Student: One arginine stands out at this site: it leads a run of three and is met by both antibody chains. The target is an ACT domain-containing protein from Pseudonocardiaceae: MSLDVGSASYHIRSARPSFPARRRIATYFTGGVDGLLALSAALRQGGYRVQDLSVDVRDGVTEGSMVCTVLISDGGVEPLLDHLRALPPVVSSELL

The starting binder is an antibody Fv: VH: QVQLVQSGAEVKKPGASVKVSCKGSGYTFRNYDIHWVRQAPGQRLEWIGEIFRGDLYPKYNQKFKGRVTLTVDISASTAYMELSSLRSEDTAVYYCARNPDDSGNDILAIWGQGTLVTVSS VL: DVVMTQSPLSLPVTPGEPASISCRSSQSVEFNGDFTFLNWYLQKPGQSPQLLIYGASYRASGVPDRFSGSGSGTDFTLKISRVEAEDVGVYYCMQSLELPLTFGQGTKVEIK

Modelled complex:
Amino acid sequence: MSLDVGSASYHIRSARPSFPARRRIATYFTGGVDGLLALSAALRQGGYRVQDLSVDVRDGVTEGSMVCTVLISDGGVEPLLDHLRALPPVVSSELL
Amino acid sequence: QVQLVQSGAEVKKPGASVKVSCKGSGYTFRNYDIHWVRQAPGQRLEWIGEIFRGDLYPKYNQKFKGRVTLTVDISASTAYMELSSLRSEDTAVYYCARNPDDSGNDILAIWGQGTLVTVSS
Amino acid sequence: DVVMTQSPLSLPVTPGEPASISCRSSQSVEFNGDFTFLNWYLQKPGQSPQLLIYGASYRASGVPDRFSGSGSGTDFTLKISRVEAEDVGVYYCMQSLELPLTFGQGTKVEIK
């Protein structure tokens, strides 16, 4: 990749836009079903296109997990992770 | 040179299983998805599924539900596709393919050479 | 499943002449009006598929500029401005917005 000194090269650098990709997010949380509801509400509120999710919440087990596949651009990943990490039940949230 | 090198041709009986390997080289294997696609003689390409960096949640085409298992061995930079309960209509060339960058997109930019699996009595 | 339909299925061409291949999807393959999850592949005789076009209109690395893609929504076109002997093979469109990923039937381009 080379940086441009002319206007045509400037458009070539911007002609390959960051496009959404399927990204997997693993989130560990407490509070069982109530924690899951908080996560789900956050995903819905943010308008994320969730293509699937897998949840492991077990009675008597303090920590649950959710792995979701979202269609999201590079620039949207950190805001999503920050949003999830800010929820009280969330222990951690990582891009896989 | 980024390459995907697949295992050799297989001949199987109906009801058997086959496991095709796909070894990646020239890149950091764990940063990319591996997709599996097949092509029966004279037919269109058909997506079987994908597996991402060996995570716990491979994705499968529902057509193959219960018969296909995708796995990876990160230390060997190798992905595997196992198809069980083989039928004659499973005769096809099986390809592995990789996305072009580590963004997780489903653009199939790099393809293996293909593995012919023949299922016959 | 998103059904991809190509036309024509067979396309004999004279070298140096243009070629045009149509691909139609059963539902939109655009995301938020910003990106189009439509790819084109060429499978030359005896070879694996190779990527030609992604995002409906972006050429993959190393693909000659005689190849161009266009279209939006559900209606897409691959054009070859001047067909060369090395361009023979089967061309496939593919959508990658919805799982499973789905391909068109293929368009066999051959020299007549």

Tutor: That is target Arg22. All structures here are modelled, and the effects on binding are predicted from those interfaces, not measured. Numbering runs sequentially along each chain, and each round mutates the template, meaning the best design so far.

Student: Is light-chain glutamate 98 to aspartate likely to harm binding?

Tutor: No, it is predicted to help, and it enters the template. Both acids form a salt bridge with target Arg49, so the shorter one may simply hold it with less flexibility. Target Phe19 also trades contact with heavy-chain Ile107 for light-chain Phe37.

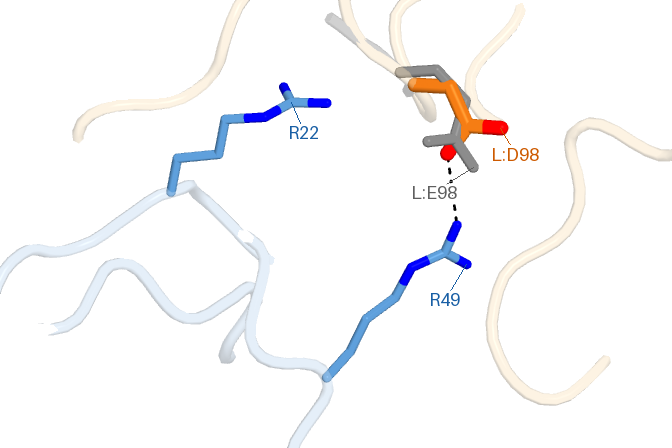
Light-chain glutamate 98 (gray) to aspartate (orange), with target Arg22 and Arg49 in blue. In every panel, a dashed line is a polar contact in that particular model; the description keeps to bonds found in a majority of the models.

Student: Is light-chain threonine 36 to phenylalanine bad news for binding?

Tutor: Yes, the prediction is bad news, so threonine stays. It only grazes target Phe19, and the ring finds no lasting partner. The binder shifts, separating heavy-chain Asp55 from target Arg24 and Leu96, and light-chain Phe31 from target Arg49.

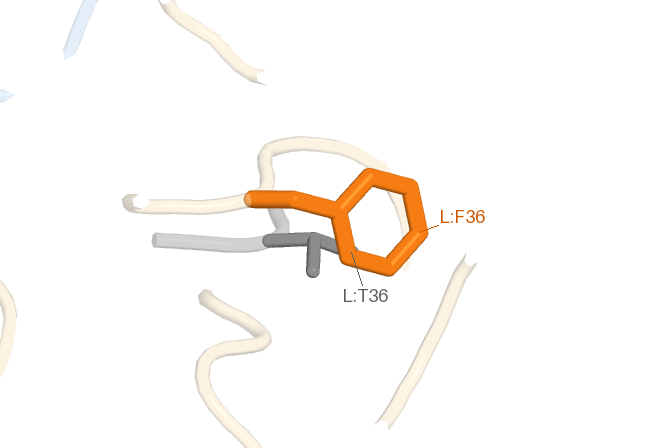
Light-chain threonine 36 to phenylalanine, with no target residue near enough to draw.

Student: Could heavy-chain arginine 53 to glutamate, with heavy-chain aspartate 101 to glutamate, give a tighter hold?

Tutor: No, a far looser hold is predicted, and both are dropped. In the template, Arg53 sits near the like-charged target Arg23, and Asp101 pairs with target Arg16. Acids look sensible here, but the variant cannot be placed reliably, so contacts don't explain the result.

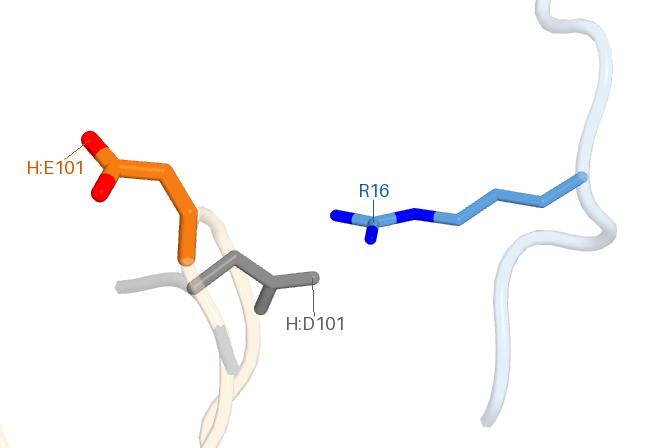
Heavy-chain aspartate 101 to glutamate, laid onto the earlier pose beside target Arg16.

Student: Is it favourable to combine light-chain phenylalanine 31 to leucine with light-chain serine 96 to glutamate?

Tutor: No, it is computed to be very unfavourable, and the template stands. Phe31 lies against target Pro20, Arg49 and Leu71, while Ser96 hydrogen-bonds through its backbone to target Arg22. The variant has no dependable pose. Losing the broad ring may matter, but neither mutation is tested alone.

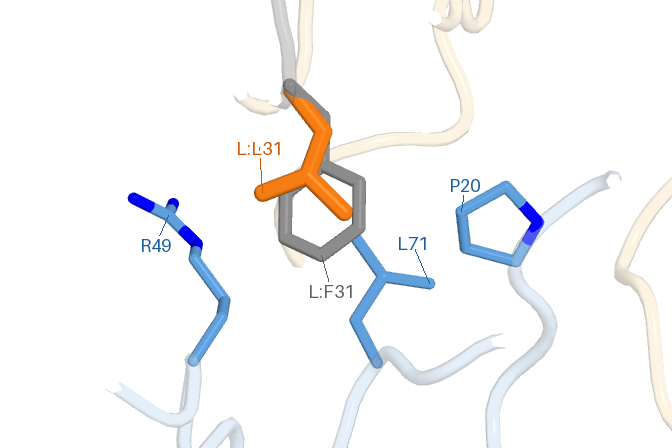
Light-chain phenylalanine 31 to leucine, with target Pro20, Arg49 and Leu71.

Student: Does heavy-chain glycine 104 to phenylalanine, plus light-chain phenylalanine 37 to tryptophan, leave the target more firmly bound?

Tutor: No, far less firmly in the prediction, so neither is kept. Gly104 skims target Ala21 and Arg22, and Phe37 nestles against target Phe19, Pro20 and Leu71. Either enlargement could crowd the interface, though without a credible pose that is a guess.

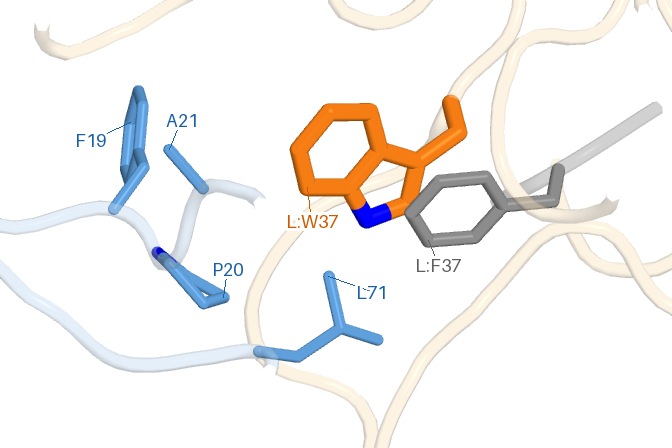
Light-chain phenylalanine 37 to tryptophan, with target Phe19, Pro20, Ala21 and Leu71.

Student: Gain, loss or no change from heavy-chain lysine 59 to histidine with light-chain leucine 99 to tyrosine?

Tutor: A predicted gain, and both join the template. Histidine gives up lysine's salt bridge to target Asp52, while tyrosine keeps leucine's contact with target Arg22 and also reaches Gln51. As the pose shifts, heavy-chain Phe52 meets target Arg23 and heavy-chain Asp106 stops packing against Arg22. The wider ring may outweigh the lost bridge, but the credit cannot be divided.

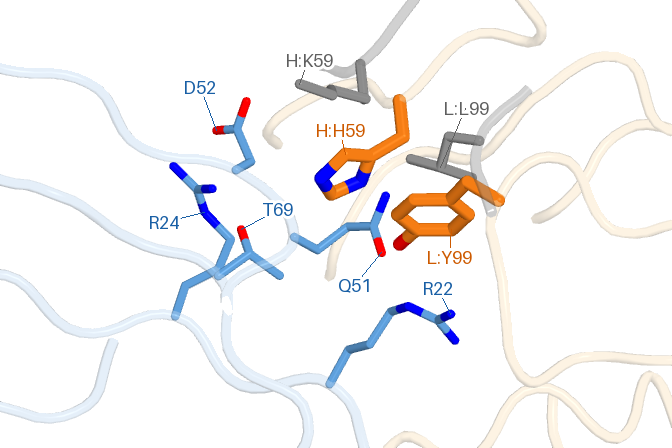
Light-chain leucine 99 to tyrosine and heavy-chain lysine 59 to histidine, with target Arg22, Arg24, Gln51, Asp52 and Thr69.

Student: Is heavy-chain tyrosine 57 to threonine likely to be harmful?

Tutor: Yes, harm is predicted, so tyrosine remains. Both residues touch target Arg24, but threonine loses the hydrogen bond to target Asp52, probably because its hydroxyl cannot reach as far. Heavy-chain Asp106 regains its packing against target Arg22 in the shifted pose, apparently too little to compensate.

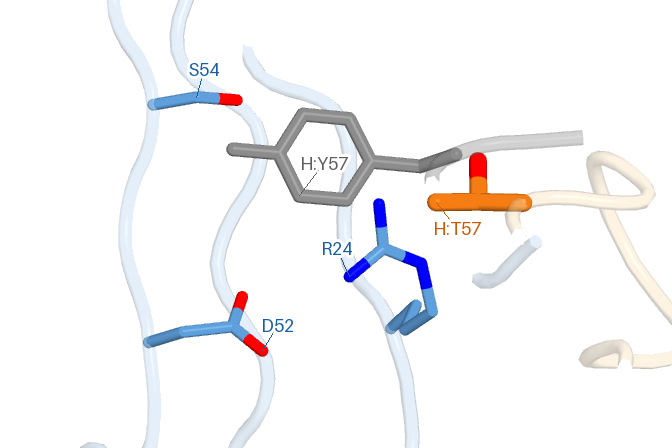
Heavy-chain tyrosine 57 to threonine, with target Arg24, Asp52 and Ser54.

Student: Would light-chain leucine 97 to tryptophan be bad news?

Tutor: Yes, very bad news for predicted binding, and leucine stays. It rests against target Arg49 while its backbone hydrogen-bonds to target Arg22. No trustworthy pose emerges with tryptophan, whose bulk perhaps cannot fit that arrangement.

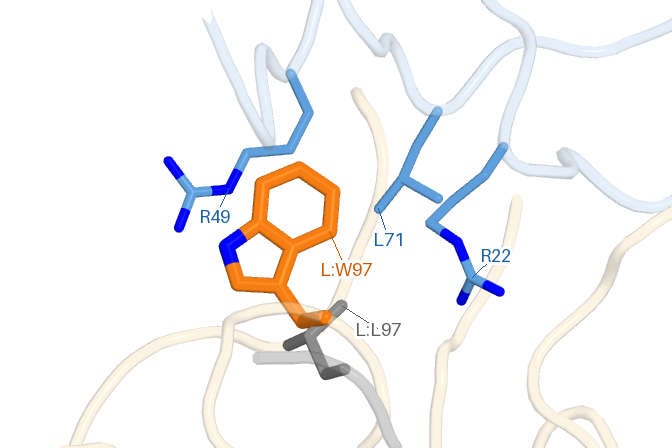
Light-chain leucine 97 to tryptophan, with target Arg22, Arg49 and Leu71.

Student: Could light-chain phenylalanine 31 to threonine and light-chain serine 61 to arginine tighten the hold?

Tutor: No, the modelled hold is much looser, and both are discarded. Threonine loses the ring's contacts with target Pro20 and Arg49 and only brushes Leu71. Ser61 lightly meets target Ser2, Asp4 and Val5, whereas arginine settles on nothing. The binder moves, and heavy-chain Arg53 loses a hydrogen bond to the backbone of target Arg22. Suspicion again falls on removing Phe31, without proof.

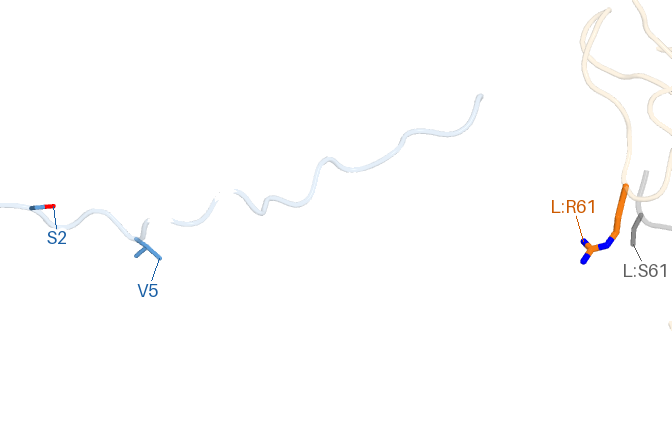
Light-chain serine 61 to arginine, with target Ser2 and Val5.

Student: Is light-chain arginine 59 to histidine a favourable change?

Tutor: It is predicted to be neutral, so the template is unchanged. Arginine has no stable partner, while histidine, in a shifted pose, leans on target Arg13 and hydrogen-bonds to it. A new contact need not bring a net benefit.

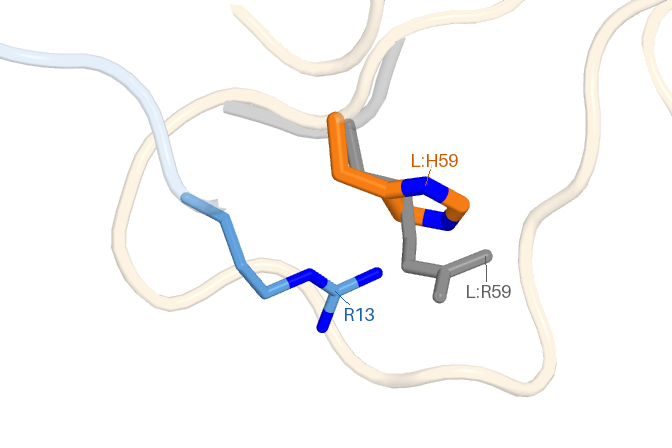
Light-chain arginine 59 to histidine beside target Arg13, with the old binder laid onto the new pose.

Student: Is the target held more firmly after heavy-chain phenylalanine 52 to tryptophan and light-chain tyrosine 99 to leucine?

Tutor: No, far less firmly by the computation, so neither carries forward. Tryptophan covers target Arg22, Arg23 and Arg24 as phenylalanine does, while leucine loses target Gln51. Arg22 gains bonds to heavy-chain Glu50 and Gly104, but loses those to heavy-chain Arg53 and the backbones of light-chain Ser96 and Leu97. That rearrangement may be the cost, and either mutation could drive it.

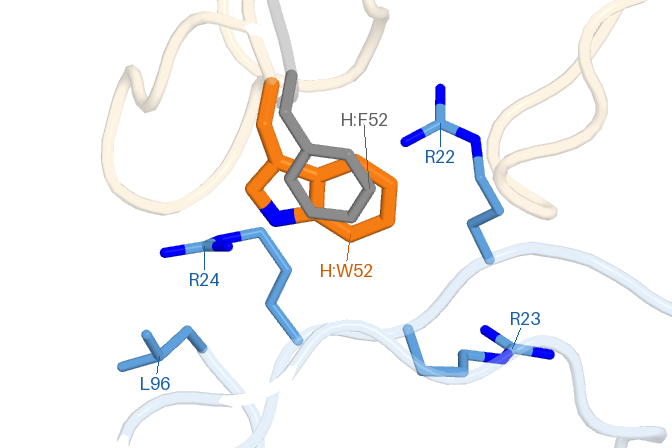
Heavy-chain phenylalanine 52 to tryptophan, with target Arg22, Arg23, Arg24 and Leu96.

Student: Gain, loss or no change from light-chain leucine 101 to phenylalanine?

Tutor: A computed gain, which becomes the template. Leucine makes no persistent contact, but the ring reaches target Arg22, plausibly because an aromatic face suits arginine's flat, charged tip. Heavy-chain Phe52 swaps target Arg23 for Thr69. Heavy-chain Arg53 loses its bond to the Arg22 backbone here too, so that bond seems dispensable.

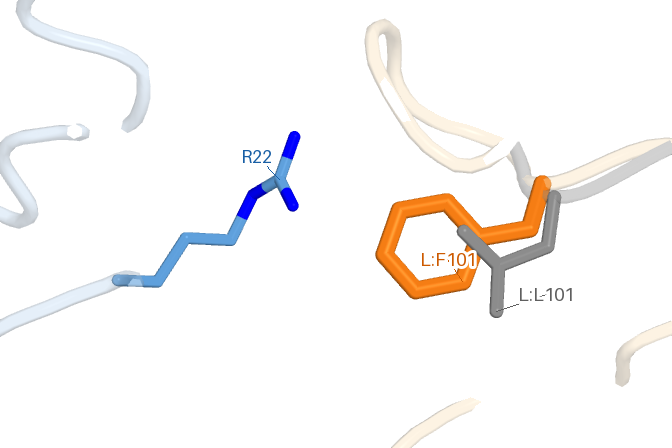
Light-chain leucine 101 to phenylalanine, with target Arg22.

Student: This round combines heavy-chain proline 58 to alanine and asparagine 105 to alanine with light-chain phenylalanine 35 to tyrosine and phenylalanine 37 to leucine. Is harm likely?

Tutor: No, a benefit is predicted, and the template takes all four. Light-chain Tyr35 keeps target Phe19 and Pro20 but loses Ser18, and Leu37 retains target Phe19, Pro20 and Leu71. Heavy-chain position 58 still has no steady contact, and 105 still only skirts the target, now including Phe19. Heavy-chain Asp55 loses packing against target Arg24. These contacts neither explain the gain nor single out a mutation.

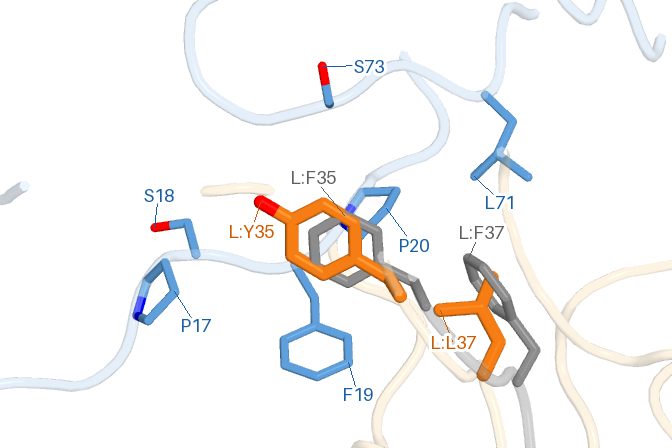
Light-chain phenylalanine 35 to tyrosine and phenylalanine 37 to leucine, with target Pro17 to Pro20, Leu71 and Ser73.

Student: Is it bad news to combine heavy-chain phenylalanine 52 to tyrosine, aspartate 55 to proline and isoleucine 107 to leucine with light-chain tyrosine 35 to phenylalanine?

Tutor: Yes, predicted binding suffers, and none is kept. Heavy-chain Pro55 loses aspartate's salt bridge to target Arg24 and its contact with Leu96. Heavy-chain Tyr52 keeps Arg24 but leaves target Arg22 and Thr69 to hydrogen-bond with the Leu96 backbone. Heavy-chain Leu107 adds target Ile12, and light-chain Phe35 regains target Ser18. In the shifted pose, heavy-chain Asp33 pairs with Arg24, but heavy-chain Tyr57 and His59 release target Asp52. The losses seem to outweigh the additions.

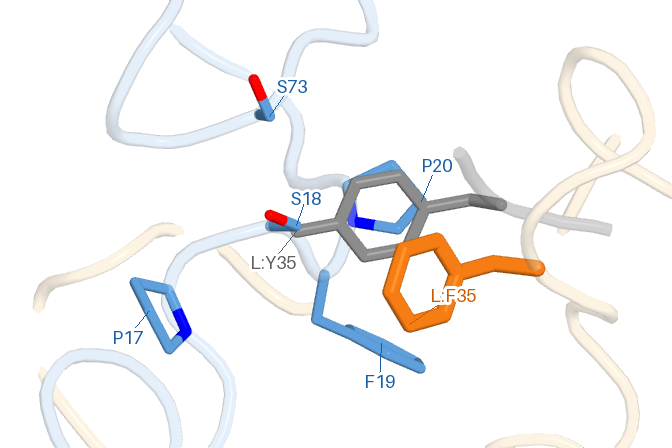
Light-chain tyrosine 35 to phenylalanine, with target Pro17 to Pro20 and Ser73.

Student: Could light-chain serine 96 to aspartate give a tighter hold?

Tutor: No, the expected hold stays similar, and serine remains. Both bond to target Arg22 through the backbone, which may be why the added charge matters little. The pose shifts and heavy-chain Gly104 gains a backbone hydrogen bond with Arg22, without evident benefit.

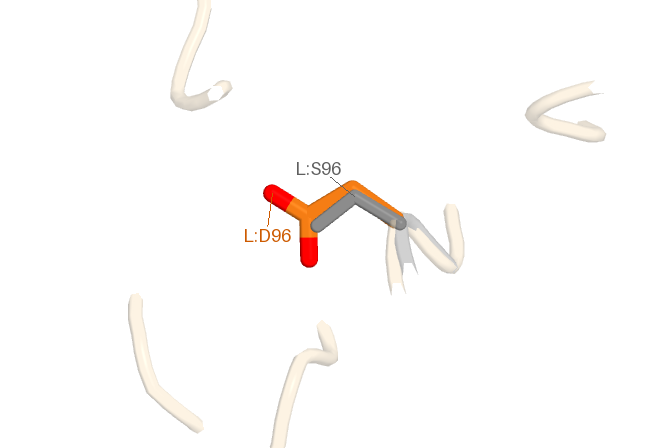
Light-chain serine 96 to aspartate, with the old binder laid onto the new pose and no target residue near enough to draw.

Student: Which design is best overall?

Tutor: The current template, with a confidently modelled interface and far better predicted binding than the start. It carries heavy-chain Ala58, His59 and Ala105, and light-chain Tyr35, Leu37, Asp98, Tyr99 and Phe101: VH: QVQLVQSGAEVKKPGASVKVSCKGSGYTFRNYDIHWVRQAPGQRLEWIGEIFRGDLYAHYNQKFKGRVTLTVDISASTAYMELSSLRSEDTAVYYCARNPDDSGADILAIWGQGTLVTVSS VL: DVVMTQSPLSLPVTPGEPASISCRSSQSVEFNGDYTLLNWYLQKPGQSPQLLIYGASYRASGVPDRFSGSGSGTDFTLKISRVEAEDVGVYYCMQSLDYPFTFGQGTKVEIK

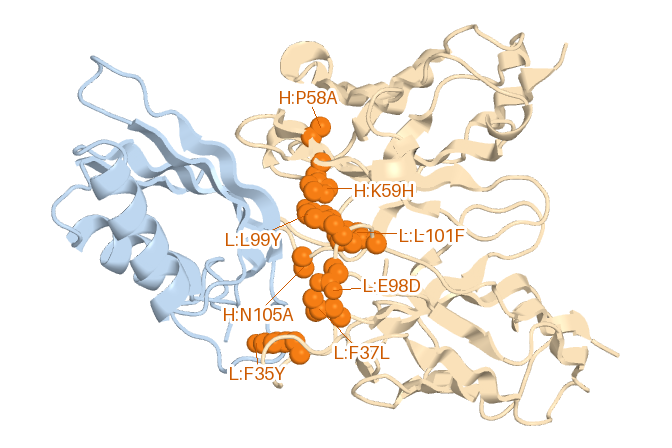
The whole final complex, with the target pale blue, the binder pale orange and side chains that differ from the start as orange spheres.

Student: So what does this target want from a binder?

Tutor: The predictions favour aromatic rings around target Arg22, from light-chain Tyr99 and Phe101 and heavy-chain Phe52, supported by heavy-chain Asp106 and the backbones of light-chain Ser96 and Leu97. Short acids suit the other arginines: light-chain Asp98 for target Arg49, and heavy-chain Asp55 for target Arg24. Target Asp52 is served by the polar rings of heavy-chain Tyr57 and His59. The hydrophobic patch of target Phe19, Pro20 and Leu71 takes rings at light-chain 31 and 35, with leucine sufficient at 37. Only Asp98 and Phe101 show their benefit as single mutations.

The predictions argue against bulky rings at light-chain 36 and 97, and against shortening heavy-chain Tyr57. Less certainly, since these come with other mutations, avoid shrinking light-chain Phe31, removing heavy-chain Asp55, or enlarging heavy-chain 52, heavy-chain 104 or light-chain 37. Even on this arginine-rich surface, no round that adds negative charge through a new acid improves predicted binding.